Mutating a nanobody against a nucleoside phosphorylase

The target is the pyrimidine/purine nucleoside phosphorylase of Sulfurimonas denitrificans.

Target sequence: MTKFENVTVVKKANIYDGGKVTSRTVEFADGTRKTLGIMMPGEYTFNTAEAEIMEMMSGELDIRLPNEDWKTLNTPESFNVPANSSFDLKIRTVTDYCCSYIK

Starting nanobody, numbered sequentially along the chain: QVQLVESGGGMVQPGGSLRLSCAASGFTFGPARMSWVRRAPGKGPEWVSYIEIDTGSTDYADSVKGRFTISRDNAKNTLYLQMNSLKPEDTALYYCARDDYFDGFSNTIIWGQGTQVTVSS

The predicted pose of the binder on its target:
Amino acid sequence: MTKFENVTVVKKANIYDGGKVTSRTVEFADGTRKTLGIMMPGEYTFNTAEAEIMEMMSGELDIRLPNEDWKTLNTPESFNVPANSSFDLKIRTVTDYCCSYIK
Amino acid sequence: QVQLVESGGGMVQPGGSLRLSCAASGFTFGPARMSWVRRAPGKGPEWVSYIEIDTGSTDYADSVKGRFTISRDNAKNTLYLQMNSLKPEDTALYYCARDDYFDGFSNTIIWGQGTQVTVSS
Repeated sequence: MTKFENVTVVKKANIYDGGKVTSRTVEFADGTRKTLGIMMPGEYTFNTAEAEIMEMMSGELDIRLPNEDWKTLNTPESFNVPANSSFDLKIRTVTDYCCSYIK
Repeated sequence: QVQLVESGGGMVQPGGSLRLSCAASGFTFGPARMSWVRRAPGKGPEWVSYIEIDTGSTDYADSVKGRFTISRDNAKNTLYLQMNSLKPEDTALYYCARDDYFDGFSNTIIWGQGTQVTVSS
């Protein structure tokens, strides 16, 4: 399934890196939340506050997780990032993503 | 608009201490999270510590707990990292970062240039 049903969409967008990375928050009846967004081509480093599952649905990109070397993600592919962590992304083409917050 | 400049790095023997500074210019700290992140050569970033601007809450990576202390001086618009009991594995380029704070999420949008810390005999 490629859609969420019966959810609340927060109208105000989340805007990062001058608009190069954007998302909208989707809230589910069970109290969980996700964001759906777009990353424009560029290089980014993100810090995480909460643990996340990053689902990269389309696009061409590389990732560098903590203390690791660069690797290419073959979309669609997901990766996990712990709370209080960091990672690099090299986004080569417009990338469609969903972020799920684990706690 | 905000610029971050790290300083205080250098070469130190194991067991030694250094204090890193991160001077912010152009703006006072707002509702945000400030972090220290380090990179070993050729590797991805390793988060070290953060401080929440509005609550004063801090946390540390397990590898540095008990040895490193993050702090800030709001009047000087400066972030600090006191590093004690340094080990060779602490060798890295250390960056400060300001996370953009929006509705409880944070993503780093501003980085400094980094200051090198080398721990070796």

All structures and binding outcomes here are computed predictions, and none comes from an assay.

Carrying Asp99→Lys and Asp100→Leu in CDR3, the binder is predicted to bind far more weakly than the starting design, our initial reference. Asp99 hydrogen-bonds to target Asn47, while Asp100 has no regular partner. The variant cannot be placed reliably, so blaming the loss of that bond is only an inference.

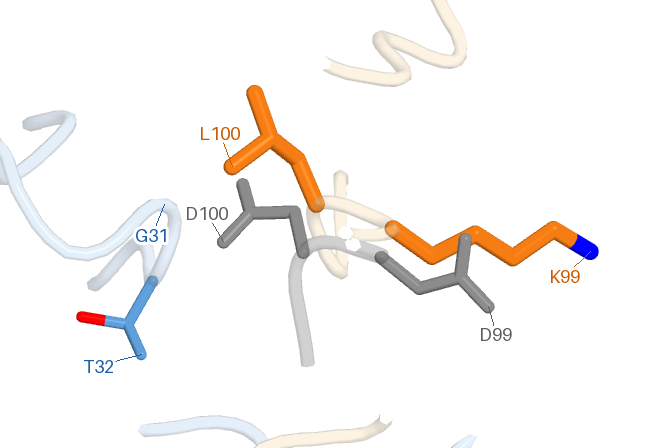
Asp99→Lys and Asp100→Leu with target Gly31 and Thr32, showing old side chains in gray, new ones in orange and target residues in blue. Only one of the repeated predictions is pictured each time, with dashes for its possible hydrogen bonds; the text counts only contacts that most of the models share.

For Ser35→Asn in CDR1 and Tyr50→Asn in CDR2, the predicted change in binding is a decrease. In the reference, Ser35 grazes target Asn47 and Tyr50 rests against target Asn84. Removing the ring may cost that packing, but the new arrangement is too uncertain to tell.

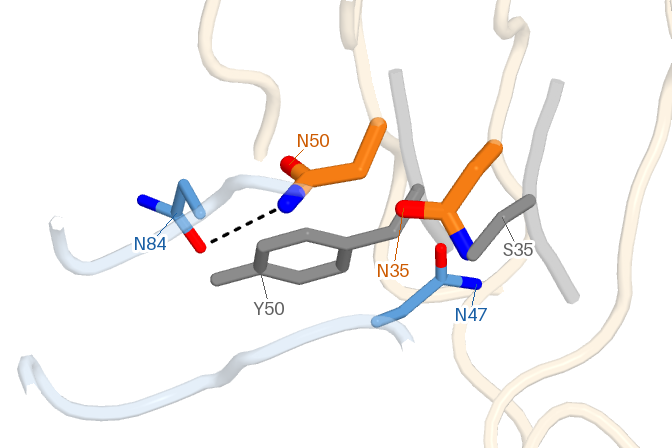
Ser35→Asn and Tyr50→Asn with target Asn47 and Asn84.

The CDR3 variant with Ser106→Phe and Ile109→Ala is modelled as a much weaker binder. Ser106 only brushes target Asn47 and Ala49, and Ile109 makes no lasting contact. These sparse contacts do not explain why the variant finds no convincing way to dock.

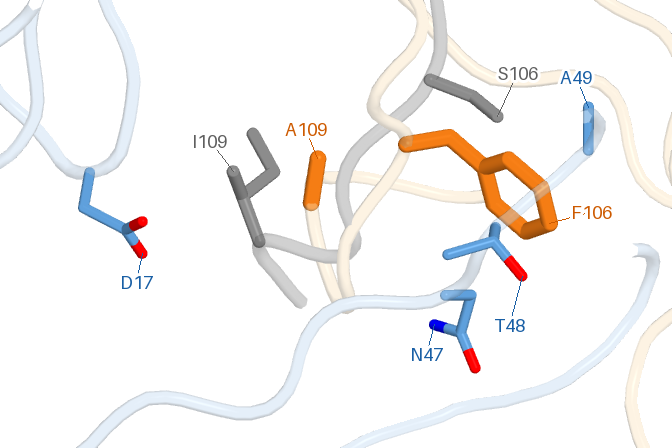
Ser106→Phe and Ile109→Ala with target Asp17, Asn47, Thr48 and Ala49.

Arg33→Phe in CDR1, with Asp99→Val and Phe105→Glu in CDR3, seems to diminish predicted affinity sharply. In the reference, binder Arg33 touches target Ala49, Asp99 bonds to target Asn47, and Phe105 lies against the target's Arg33 and Tyr101. The variant has no dependable placement. Valine cannot make the aspartate's hydrogen bond and glutamate puts a charge where a ring was, so either could contribute.

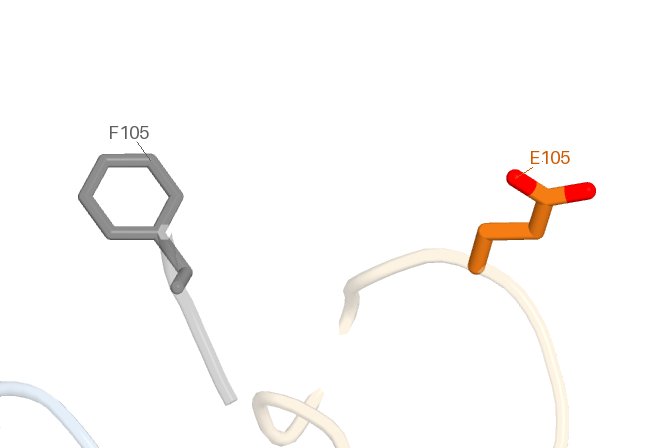
The site of Phe105→Glu on the binder.

Next come Thr55→Gly in CDR2 and Asn107→Ile and Thr108→Val in CDR3, and predicted affinity improves. Ile107 gives up the asparagine's hydrogen bond to target Tyr16, but keeps the packing against Tyr16 and Phe46 and adds Val21, a patch well suited to a hydrocarbon side chain. Where Thr108 bonded to target Asn47, Val108 sits against target Thr45 and pairs with its backbone. Position 55 has no stable contact either way.

Elsewhere, Ser35 now bonds to target Asn47, Phe102 reaches target Tyr16 and Asp103 meets target Arg33, while Tyr50 leaves target Asn84. CDR3 probably fits the target's strands better, though no mutation can be credited alone. All three pass into the new reference.

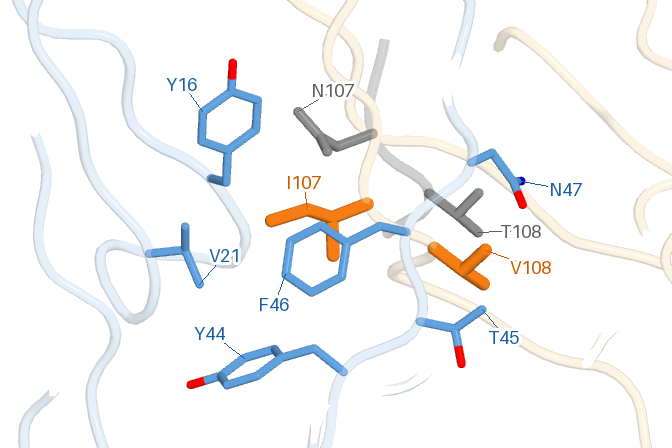
Asn107→Ile and Thr108→Val with target Tyr16, Val21, Thr45, Phe46 and Asn47.

The binder with Phe105→Met and Ser106→Phe is predicted to underperform this reference badly. Phe105 now nestles against target Tyr16, Phe46 and Met54, and Ser106 pairs with the backbone of target Asn47. Changing both neighbours may unsettle the loop, but there is no trustworthy model of the new contacts.

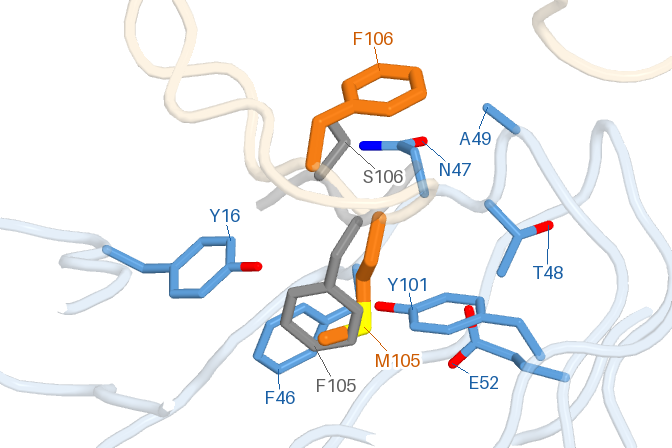
Phe105→Met and Ser106→Phe with target residues including Tyr16, Phe46 and Asn47.

Carrying Phe105→Gln, Ser106→Phe and Ile107→Arg, the binder forms a far weaker predicted interaction. Phe105 and Ile107 both cover target Tyr16 and Phe46, and an amide and a positive charge are plausibly poor substitutes there. The variant's position is unresolved, and Phe106 may share the blame.

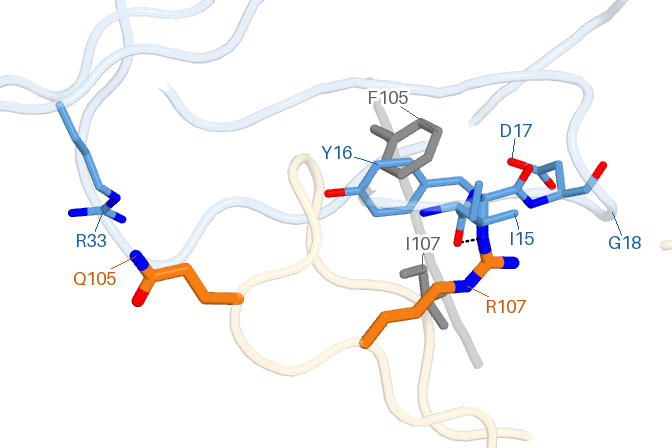
Ile107→Arg and Phe105→Gln with target Ile15, Tyr16, Asp17, Gly18 and Arg33.

For Phe102→Tyr and Phe105→Tyr, both in CDR3, computed binding decreases. Phe102 leans on target Tyr16 and bonds to it through its own backbone, whereas Tyr102 hardly reaches it. Tyr105 keeps target Tyr16 but leaves Phe46 and Met54 for Thr35, Tyr97, Cys99 and Tyr101, hydrogen-bonding to Tyr97. The added hydroxyls appear to shift the rings at a cost that the new contacts do not repay.

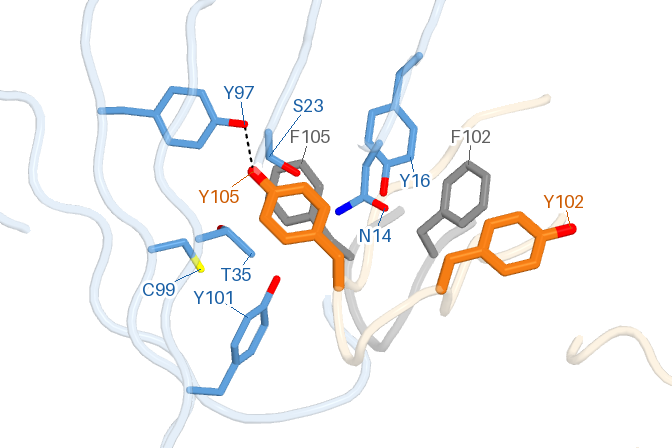
Phe102→Tyr and Phe105→Tyr with target residues including Tyr16, Thr35, Tyr97, Cys99 and Tyr101.

The variant with Ser106→Phe and Ile109→Asp is a much weaker binder by prediction. In the reference, Ser106 holds the backbone of target Asn47 and Ile109 touches target Asp17. Repulsion between aspartates is conceivable, but without a reliable placement the cause stays open.

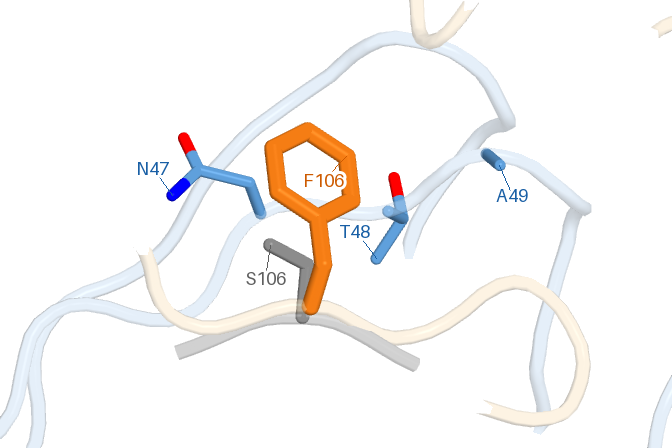
Ser106→Phe with target Asn47, Thr48 and Ala49.

Ser106→Tyr with Ile109→Glu seems to leave predicted affinity intact. Tyr106 preserves the backbone pairing with target Asn47 and also reaches Ala49, while position 109 moves from target Asp17 to Tyr16. So neither a ring at 106 nor an acid at 109 is excluded in itself. The reference is unchanged.

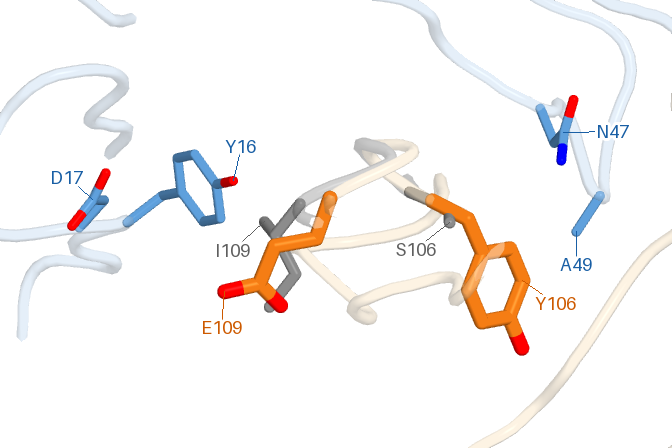
Ser106→Tyr and Ile109→Glu with target Tyr16, Asp17, Asn47 and Ala49.

With Phe102→Thr and Asp103→Glu, expected affinity is roughly maintained. Thr102 hydrogen-bonds to target Tyr16 without the ring's packing. Glu103 drops the aspartate's salt bridge with target Arg33 and makes backbone hydrogen bonds to target Asn14 and Tyr16. The exchanges apparently balance, and neither mutation is kept.

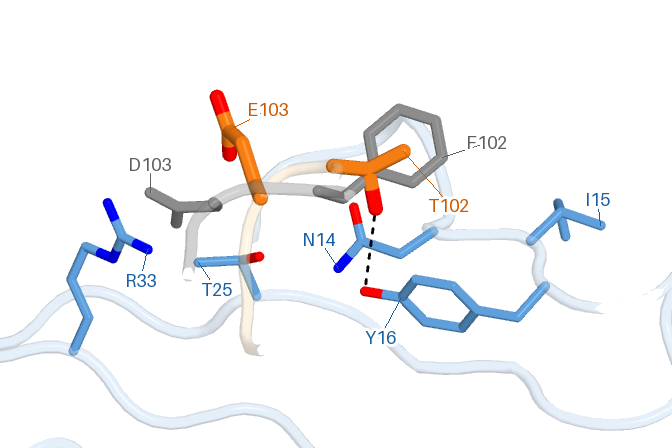
Phe102→Thr and Asp103→Glu with target Asn14, Ile15, Tyr16, Thr25 and Arg33.

The binder with Asp100→Asn and Asp103→Lys about matches the reference in predicted binding. Position 100 trades a hydrogen bond to the backbone of target Asp17 for contact with Tyr16. Lys103 loses the salt bridge, yet still lies against target Arg33 and bonds to it through the backbone. Tolerating a charge reversal suggests that the bridge contributes little. These mutations are also left behind.

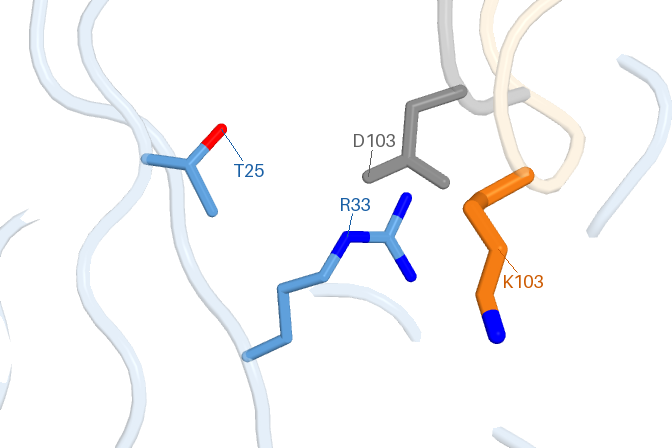
Asp103→Lys with target Thr25 and Arg33.

Carrying Phe105→Met and Ile109→Asp, the binder forms a stronger predicted interaction and becomes the reference. Met105 retains target Phe46 but not Tyr16 or Met54, and Asp109 lets go of target Asp17 without finding a regular partner. The contacts do not explain the gain. Each mutation fared badly alongside Ser106→Phe, a warning against judging a mutation from one combination.

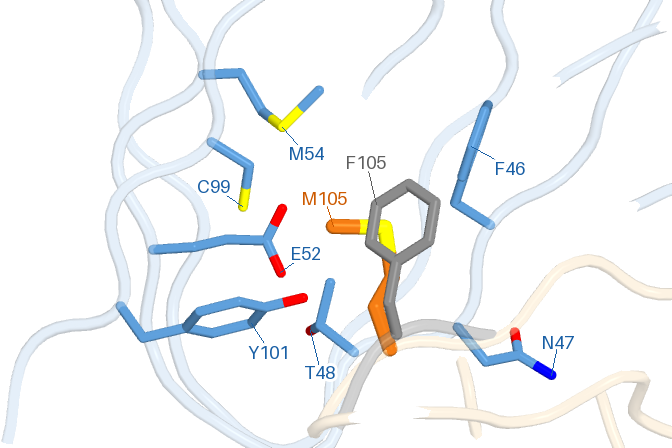
Phe105→Met with target residues including Phe46, Glu52 and Met54.

For Met105→Phe, Ser106→Phe and Ile107→Asn, the prediction is a large decrease in binding. In the reference, Met105 touches target Phe46, Ser106 bonds to the backbone of target Asn47, and Ile107 covers target Tyr16, Val21 and Phe46. Returning an amide to that hydrophobic patch may hurt, though the variant docks too uncertainly to separate the effects.

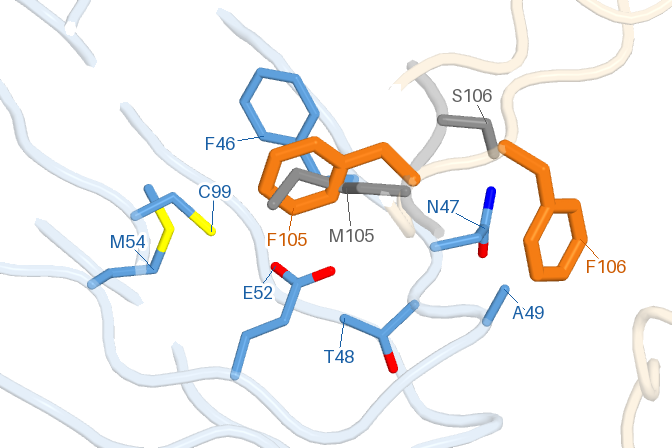
Met105→Phe and Ser106→Phe with target residues including Phe46, Asn47, Ala49 and Met54.

The variant with Asp100→Gln and Ser106→Phe is modelled as a far stronger binder, and it becomes the reference. Asp100 only skimmed target Ile15, Tyr16 and Asp17, whereas the longer, neutral Gln100 settles against Tyr16. Phe106 loses the serine's side-chain hydrogen bond but keeps the backbone pairing with target Asn47. Nearby, Phe102 gains target Val21 and Thr22, and Asp103 leaves target Arg33 to bond with Asn14.

Removing a negative charge near target Asp17 may let the loop seat more closely. Every earlier variant with Phe106 fell far short, but none had Gln100, or Met105 together with Asp109, so its effect probably depends on its neighbours.

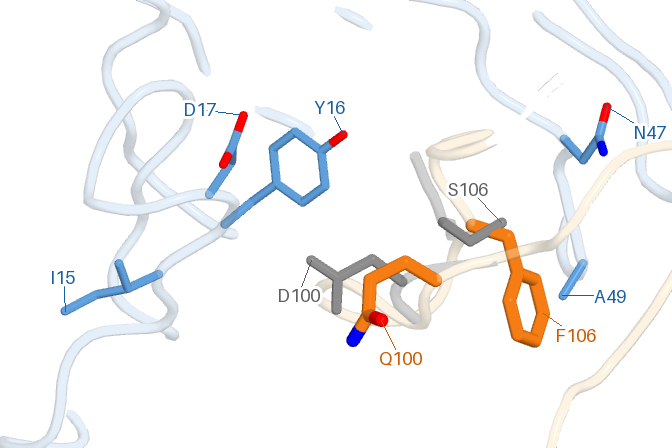
Asp100→Gln and Ser106→Phe with target Ile15, Tyr16, Asp17, Asn47 and Ala49.

Pro31→Lys in CDR1 with Glu52→Asn in CDR2 seems to leave computed affinity about where it was. Neither binder position engages the target consistently before or after, which fits the result, and the mutations are not retained.

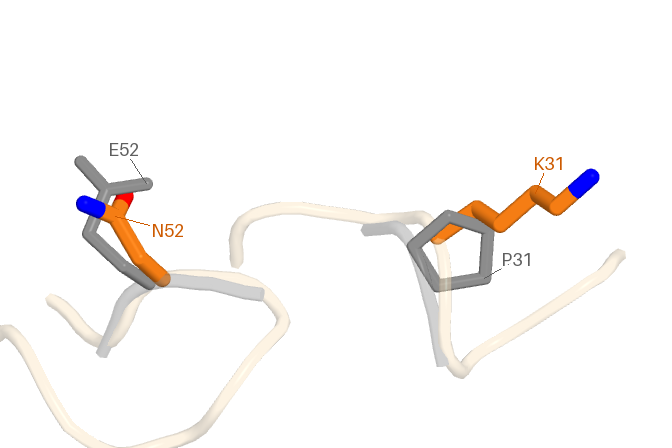
The sites of Pro31→Lys and Glu52→Asn on the binder.

The best design overall carries Thr55→Gly, Asp100→Gln, Phe105→Met, Ser106→Phe, Asn107→Ile, Thr108→Val and Ile109→Asp. It is predicted to bind far better than the start, and its interface is modelled with confidence.

Final sequence: QVQLVESGGGMVQPGGSLRLSCAASGFTFGPARMSWVRRAPGKGPEWVSYIEIDGGSTDYADSVKGRFTISRDNAKNTLYLQMNSLKPEDTALYYCARDQYFDGMFIVDIWGQGTQVTVSS

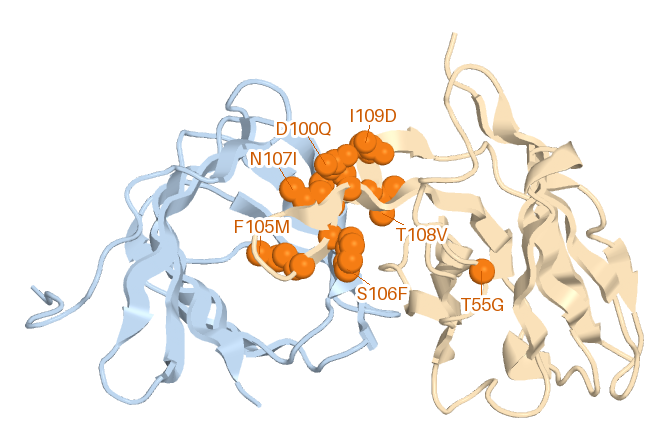
The final complex, with the target pale blue, the binder pale orange and side chains that differ from the start as orange spheres.

Against this target, the predictions favor a CDR3 that covers the strand surface around Tyr16, Val21 and Phe46 with uncharged, mostly hydrophobic side chains: Gln100, Phe102, Met105 and Ile107. They also favor backbone pairing from binder positions 106 and 108 to target Asn47 and Thr45, with valine at 108 and, in a compatible loop, a ring at 106. Ser35 and Asp99 supply short polar partners for target Asn47, while position 103 tolerates either charge.

The framework provides another contact surface, which these variants leave untested. Binder Arg39 and Lys43 form salt bridges with target Asp88 and Asp69, and binder Pro45 and Trp47 lie along target residues 84 to 88.

The predictions disfavor combinations that replace Asp99, put asparagines at 35 and 50, place polar or charged side chains at 105 or 107, or put tyrosines at both 102 and 105. Phe106 is favored only in the company of Gln100, Met105 and Asp109. Since every variant changes several residues, these preferences are best applied to the loop as a whole.